# A minibinder on the surface of glutathione S-transferase Z2

The binder covered a surface of helices and loops on glutathione S-transferase Z2 from flowering plants, where arginines and lysines lay among nonpolar and aromatic side chains. The starting design, a 65-residue minibinder, met this surface mainly through its second helix.

Target sequence: MSYVTDFYQAKLKLYSYWRSSCAHRVRIALTLKGLDYEYIPVNLLKGDQSDSDFKKINPMGTVPALVDGDVVINDSFAIIMYLDDKYPEPPLLPSDYHKRAVNYQATSIVMSGIQPHQNMALFRYLEDKINAEEKTAWITNAITKGFTALEKLLVSCAGKYATGDEVYLADLFLAPQIHAAFNRFHINMEPFPTLARFYESYNELPAFQNAVPEKQPDTPSTI

Starting binder sequence: RKMTIEELIADIAAKKRYIVFLEALKNEPEQNKEASDEFQLDIEIVEIVIRQLEKQLAQAIKDAQ

Structure prediction before any mutation:
Amino acid sequence: MSYVTDFYQAKLKLYSYWRSSCAHRVRIALTLKGLDYEYIPVNLLKGDQSDSDFKKINPMGTVPALVDGDVVINDSFAIIMYLDDKYPEPPLLPSDYHKRAVNYQATSIVMSGIQPHQNMALFRYLEDKINAEEKTAWITNAITKGFTALEKLLVSCAGKYATGDEVYLADLFLAPQIHAAFNRFHINMEPFPTLARFYESYNELPAFQNAVPEKQPDTPSTI
Amino acid sequence: RKMTIEELIADIAAKKRYIVFLEALKNEPEQNKEASDEFQLDIEIVEIVIRQLEKQLAQAIKDAQ
Repeated sequence: MSYVTDFYQAKLKLYSYWRSSCAHRVRIALTLKGLDYEYIPVNLLKGDQSDSDFKKINPMGTVPALVDGDVVINDSFAIIMYLDDKYPEPPLLPSDYHKRAVNYQATSIVMSGIQPHQNMALFRYLEDKINAEEKTAWITNAITKGFTALEKLLVSCAGKYATGDEVYLADLFLAPQIHAAFNRFHINMEPFPTLARFYESYNELPAFQNAVPEKQPDTPSTI
Repeated sequence: RKMTIEELIADIAAKKRYIVFLEALKNEPEQNKEASDEFQLDIEIVEIVIRQLEKQLAQAIKDAQ
């Protein structure tokens, strides 16, 4: 009986940290697909990712990590594609050839064009070799350049969301990046009215509302 | 879109409270250096925003006179 088997199946486990934008993407995906999961906090600020018990599950020591029975998957993009294949409804990619490409293109701009510039080793290098002001300017400029590219890419294909009126892969990567831009990096969003509008639309969705860093089990007491 | 004097005062106060929170996280015992540096970055960003808001507040007060 499928119902009896489901009672005994291992629950999905997400190793997460509340401030991690990559973990934020996966929380959205899990919630959109209606998947129950155990939230297992990994406090990156205290080095929990190097703990020997965590290393047995994920030798890379990275967050997010998804555990699905005997399967362990690292990297937010890989996790999301795994979930979309195994739990295809709702789909995270459209069937339309062009909209699929735009979803991958927007995702790539976030993963490869913006996110690498938020590296603390890079910030330490810039501060040591130049000054602290160049450190903060660097990340602001990187986000602004990435958002300029995203705004141009998405303005012609946007609906309520990035590539129409359904939530897709691009939206899962945009929402955490735009959230951080508003709430951590304080980016002036006036040049990016399309991206700002998507963020308003995301804030109407329970799956996105529940995934924000401020609402996680390991979020510190509110200020 | 122009913030009111009341909104500017409230936002500056909220940002200053947020810095106190970030400083507490930065200074937690046994905090590793990478985490402390990340909170320091966040503090520096918020300090820039506060300076910008204080300039806007000074101008809004001047404009109201």

All structures and effects on binding described here came from computational prediction, not from experiments. Each variant was made from the best design so far, called the template, and compared with it.

## Along the second helix

When it came to histidine in place of Val49, predicted binding got worse. In the template, this second-helix valine rested against the target's His186. The variant could not be placed reliably on the target, so it was only an inference that the larger, more polar ring fitted poorly there.

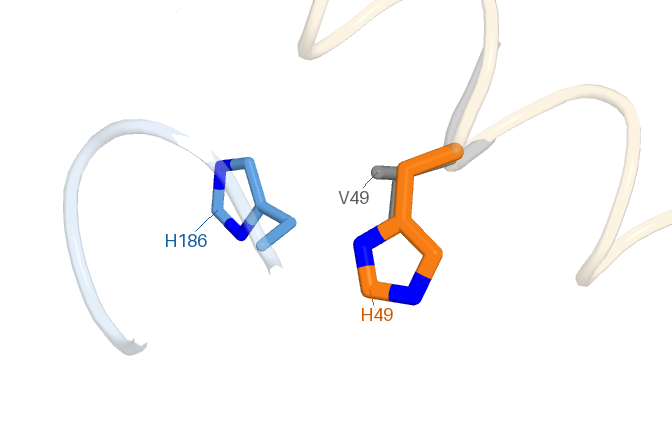
Histidine in place of Val49 beside target His186, with the old side chain in gray, the new one in orange and the target in blue. These views use one predicted model apiece and draw its polar contacts as dashes; the text counts only contacts that most of the models share.

What valine in place of Glu34 did to predicted binding was essentially nothing. The glutamate, early in the second helix, had leaned on the target's Met120, whereas valine found no lasting partner. That contact appeared to be worth little, and the starting design remained the template.

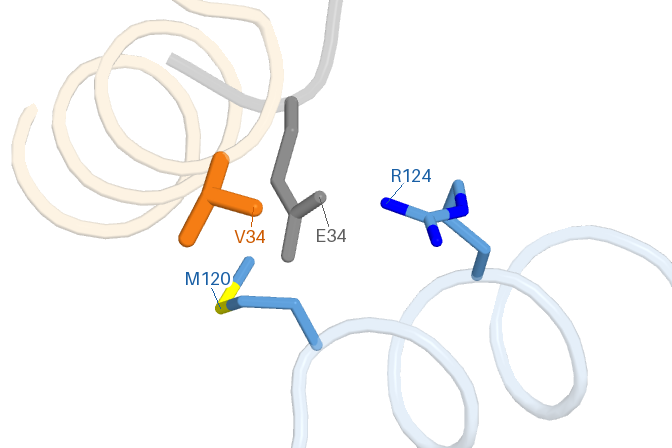
Valine in place of Glu34, with target Met120 and Arg124.

Once the binder acquired asparagine in place of Leu41, the complex was predicted to be more stable. Leucine, midway along the second helix, had lain against the target's Phe123 and Lys135. Asparagine kept those neighbors, reached target Met120 and formed a hydrogen bond to Lys135. Its amide could accept a bond from the lysine's charged tip, which plausibly made it the better match.

Elsewhere, the backbone of binder Arg1 gained a hydrogen bond to target Glu190, while binder Tyr18 bonded to the backbone of target Asn183 and met His186. Binder Phe21, Glu28 and Glu34 lost contact with target Pro220, Lys46 and Met120, respectively. Asn41 was carried forward in the new template.

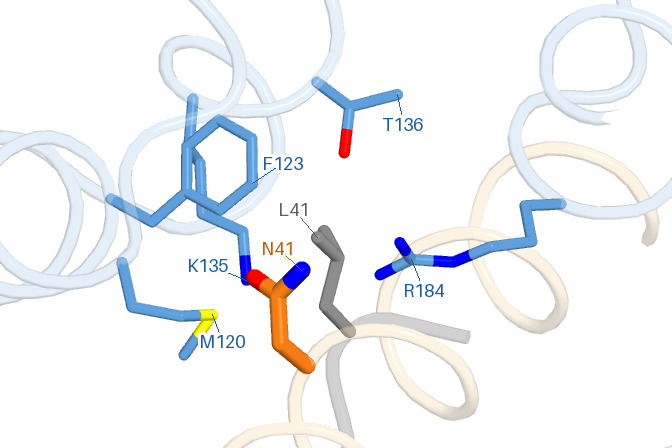
Asparagine in place of Leu41, with target Met120, Phe123, Lys135, Thr136 and Arg184.

## The connecting loop and the middle of the helix

Against the target, the variant with isoleucine in place of Asn32 was predicted to perform worse than the template. Asparagine, in the loop before the second helix, had only grazed target Lys46. Isoleucine pressed against target Lys46 and Gly47, and its backbone formed a hydrogen bond with that of target Leu45.

Binder Phe21 and Asp42 also gained packing against target Thr222 and Arg184, respectively, but the salt bridge from binder Glu38 to target Arg19 disappeared. Losing that charge pair may have outweighed the added contacts.

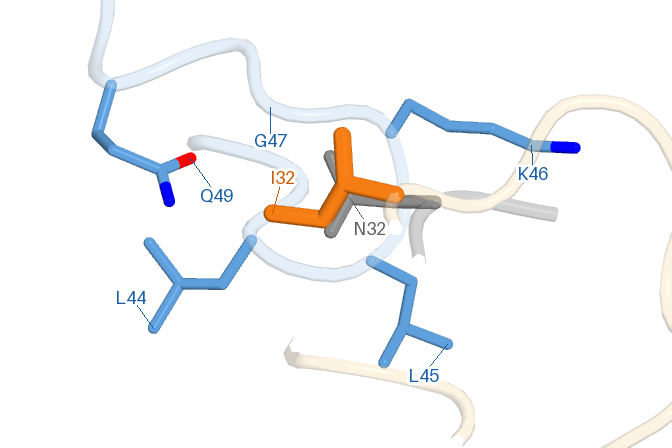
Isoleucine in place of Asn32, with target Leu44, Leu45, Lys46, Gly47 and Gln49.

With aspartate in place of Asn41, the binder's modelled engagement with the target faded. The amide's hydrogen bond and packing gave way to salt bridges with target Arg124 and Lys135, but the new negative charge also sat near target Glu127. Binder Arg1 lost its backbone bond to target Glu190 as well. Repulsion, together with the cost of stripping water from a charged group, could explain why the neutral amide did better.

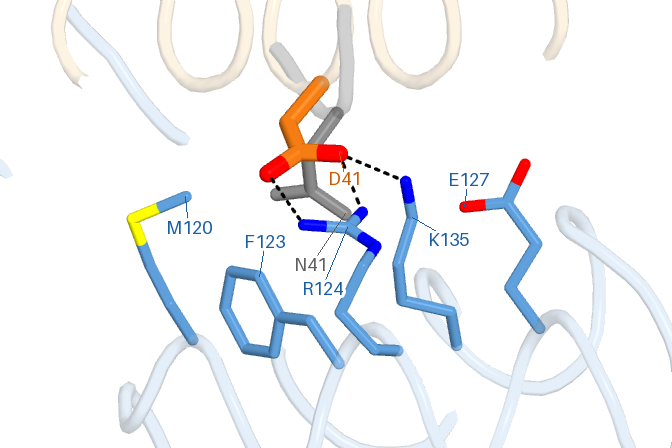
Aspartate in place of Asn41, with target Met120, Phe123, Arg124, Glu127 and Lys135.

## The amino terminus and the flanks of the helix

Predicted affinity after placing serine at Arg1 and leucine at Ile48 was reduced. In the template, the backbone of Arg1 bonded to target Glu190, and Ile48, late in the second helix, sat against target Ala132, Glu133 and Thr136. No dependable arrangement emerged for the variant, and this comparison alone could not separate the two mutations.

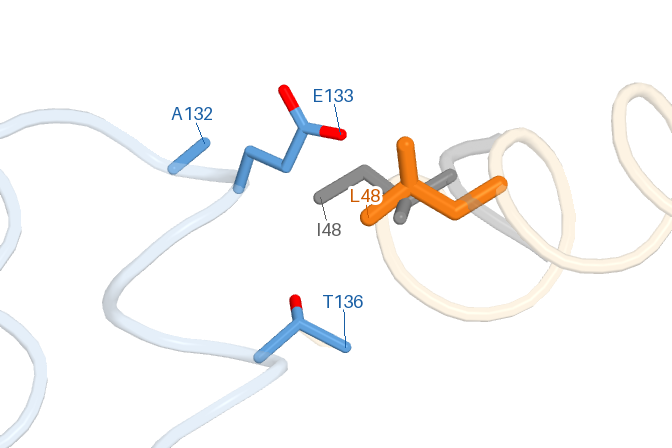
Leucine in place of Ile48, with target Ala132, Glu133 and Thr136.

When it came to methionine in place of Phe39 together with glutamate in place of Arg51, predicted binding got far worse. Both sat in the second helix, where Phe39 had lain against target Arg19 and Arg51 had formed a salt bridge with target Glu133. The variant's position on the target was uncertain. Removing a flat ring from beside an arginine could have been costly, as could setting one glutamate opposite another, but neither mutation was tested alone.

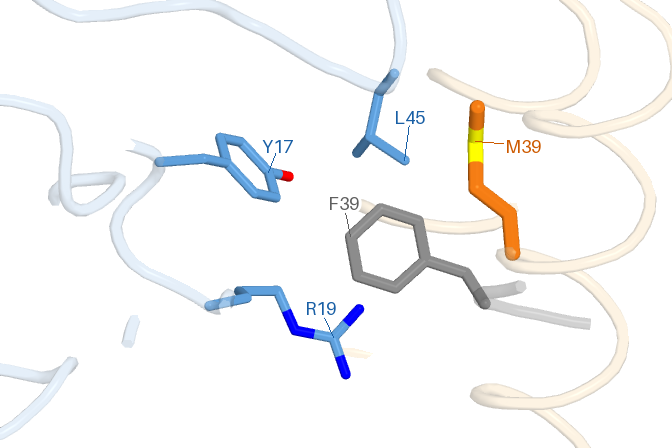
Methionine in place of Phe39, with target Tyr17, Arg19 and Leu45.

## The acidic side chains of the second helix

What lysine in place of Glu34 and asparagine in place of Asp37 did to predicted binding was reduce it sharply. Glu34 had no stable partner in this template, but Asp37 formed a salt bridge with target Arg124. The variant yielded no trustworthy complex. Together the mutations removed that bridge's negative charge and added a positive one, which probably suited this arginine-rich surface poorly.

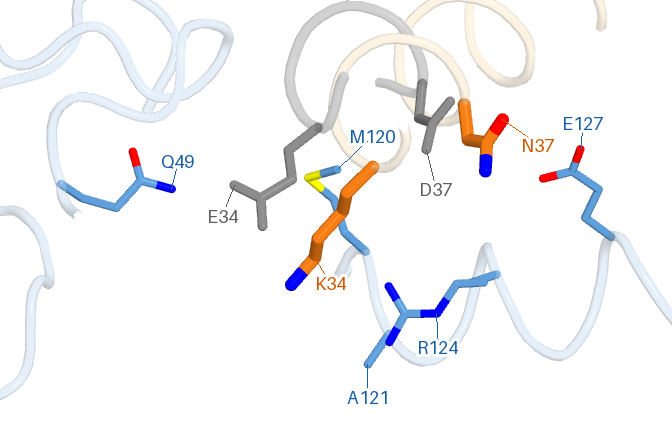
Lysine in place of Glu34 and asparagine in place of Asp37, with target Gln49, Met120, Ala121, Arg124 and Glu127.

Once the binder acquired tryptophan in place of Asp42, the complex was expected to be far less stable. The aspartate had formed salt bridges with target Arg19 and Arg184, linking separate loops of the target. Tryptophan's contacts could not be established, but a bulky, uncharged ring could not replace those bridges and may also have crowded the site.

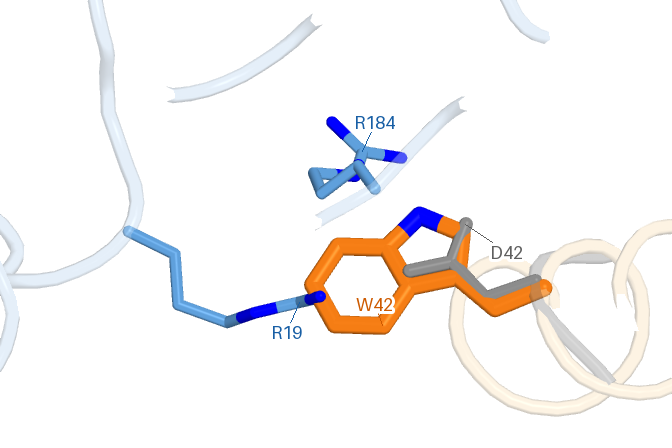
Tryptophan in place of Asp42, laid onto the template's pose, with target Arg19 and Arg184.

Against the target, the variant with glutamate in place of Asp42 was computed to perform far worse than the template. It preserved the charge that had paired with target Arg19 and Arg184, yet no convincing bound position was found. Glutamate is just one methylene group longer than aspartate, so the site appeared to require a particular reach as well as a negative charge.

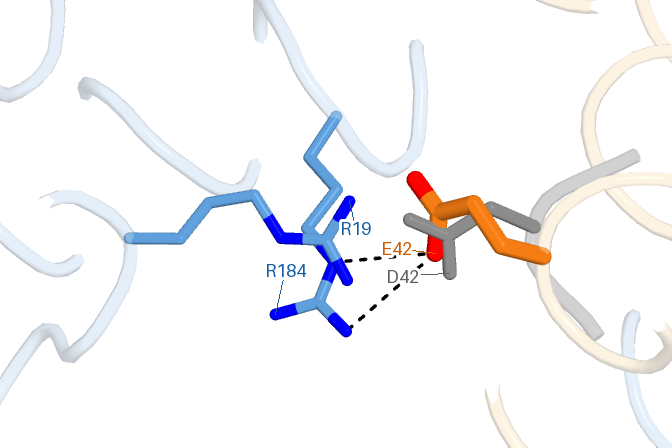
Glutamate in place of Asp42, with target Arg19 and Arg184.

With arginine in place of Glu34, predicted engagement with the target weakened. Neither side chain held a persistent contact, so direct interactions did not explain the result. Since neutral valine had been tolerated on the earlier template and lysine had been part of an unfavorable pair, longer-range repulsion from the target's positive charges was one possibility.

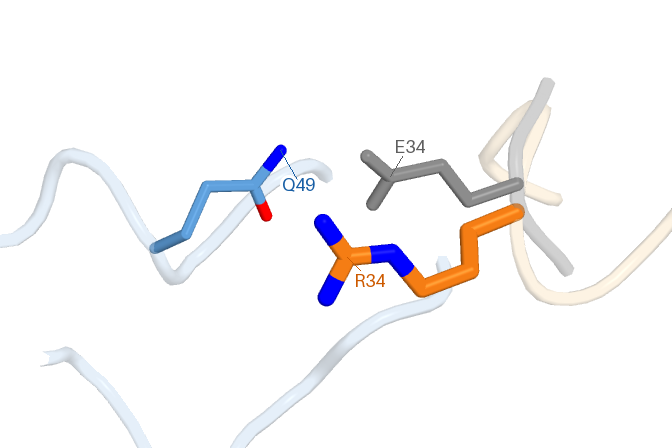
Arginine in place of Glu34, with target Gln49.

## The later turns of the second helix

Predicted affinity with serine in place of Arg1 and valine in place of Ile48 was improved. Serine kept the backbone hydrogen bond to target Glu190, and valine touched target Ala132, Glu133 and Thr136, just as isoleucine had. Farther away, binder Asn32 gained a backbone-to-backbone hydrogen bond with target Asn43, and binder Ala35 settled against target Tyr17.

The earlier leucine variant had also carried Ser1, so valine was favored over leucine at position 48, perhaps because a smaller side chain let the helix seat more comfortably. The gain over the template still belonged to the pair, and both mutations were carried forward.

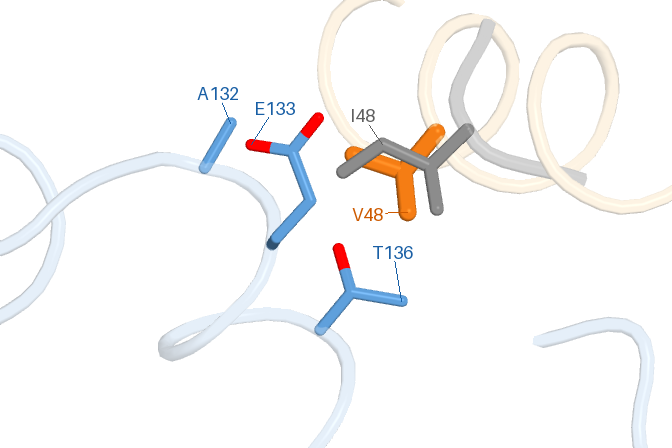
Valine in place of Ile48, with target Ala132, Glu133 and Thr136.

When it came to threonine in place of Val46, predicted binding got better. Valine had rested on target His186, and threonine kept that contact while adding a hydrogen bond to it. Threonine has nearly the shape of valine, with a hydroxyl replacing a methyl, so it probably satisfied the histidine without disturbing the fit. Although the backbone bond between binder Asn32 and target Asn43 was lost, this variant became the template.

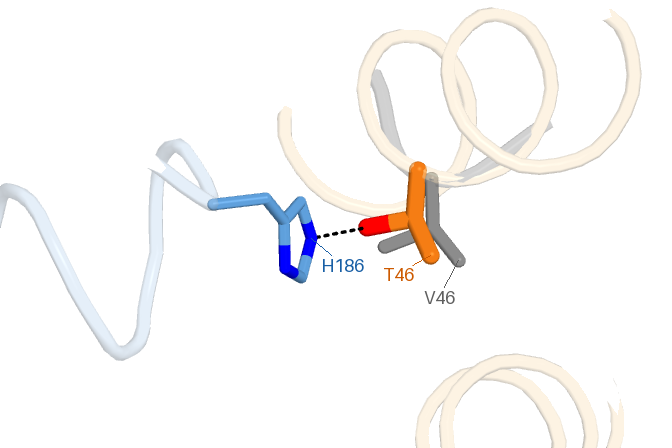
Threonine in place of Val46, with target His186.

## Charges in and near the connecting loop

What glutamate in place of Asp37 did to computed binding was essentially nothing. In this template, the aspartate early in the second helix only brushed target Met120 and Arg124, while the longer glutamate formed a salt bridge with Arg124. The cost of ordering a more flexible side chain may have cancelled the benefit, and Asp37 was retained.

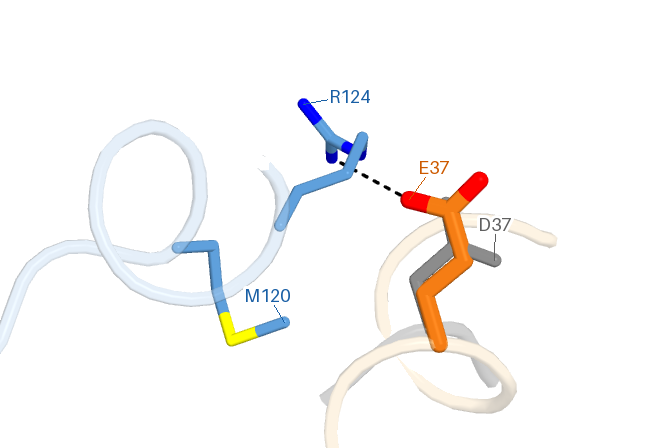
Glutamate in place of Asp37, with target Met120 and Arg124.

Once the binder acquired glycine in place of Glu30, the complex was predicted to be about as stable as before. This loop glutamate had formed a salt bridge with target Lys46. Glycine made no lasting contact, and binder Asn32 also stopped touching target Asn43. These loop interactions apparently contributed little, as is common where water competes for charged groups, and the template was kept.

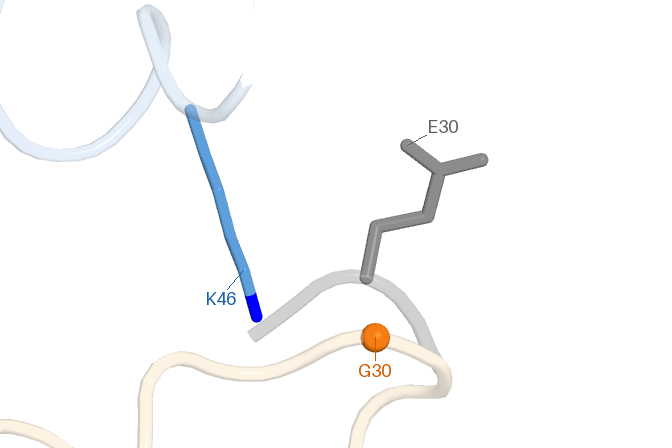
Glycine in place of Glu30, with target Lys46.

## The whole interface

The best design overall carried serine in place of Arg1, asparagine in place of Leu41, threonine in place of Val46 and valine in place of Ile48. It was predicted to bind far better than the starting design, and its interface was modelled with confidence.

Final binder sequence: SKMTIEELIADIAAKKRYIVFLEALKNEPEQNKEASDEFQNDIEITEVVIRQLEKQLAQAIKDAQ

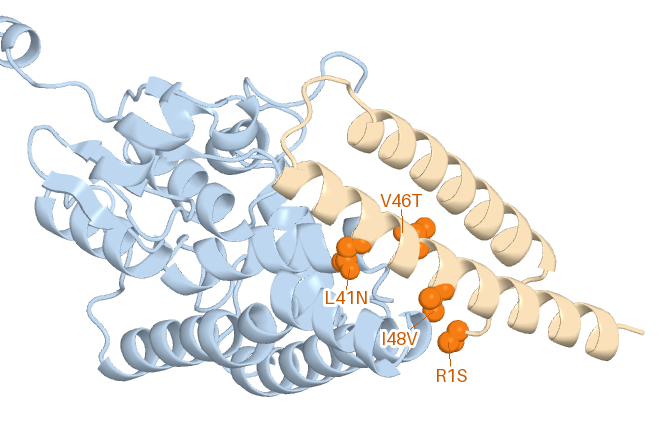
The final complex, with the target in pale blue, the binder in pale orange and the side chains that differ from the start as orange spheres.

The predictions favored an acidic center on the second helix, with Glu38 and a short aspartate at position 42 paired to target Arg19 and Arg184. Around it, binder Phe39 lay against target Trp18 and Arg19, Ile45 met target Phe185, and Glu44 and Arg51 formed salt bridges with target Lys135 and Glu133, respectively. The first helix added packing through Lys15, Tyr18, Phe21 and Leu25. Of all these residues, only Asp42 was varied on its own.

The predictions also favored neutral hydrogen-bonding side chains, with asparagine at 41 facing target Lys135 and threonine at 46 facing target His186. Compact valines suited position 49 and, alongside Ser1, position 48. Salt bridges from position 30 or from a lengthened side chain at 37 made little difference.

The changes to avoid, by the same predictions, were a longer or bulkier residue at 42, aspartate at 41, histidine at 49, isoleucine at 32 and a positive charge at 34, along with the paired replacement of Phe39 and Arg51 by methionine and glutamate.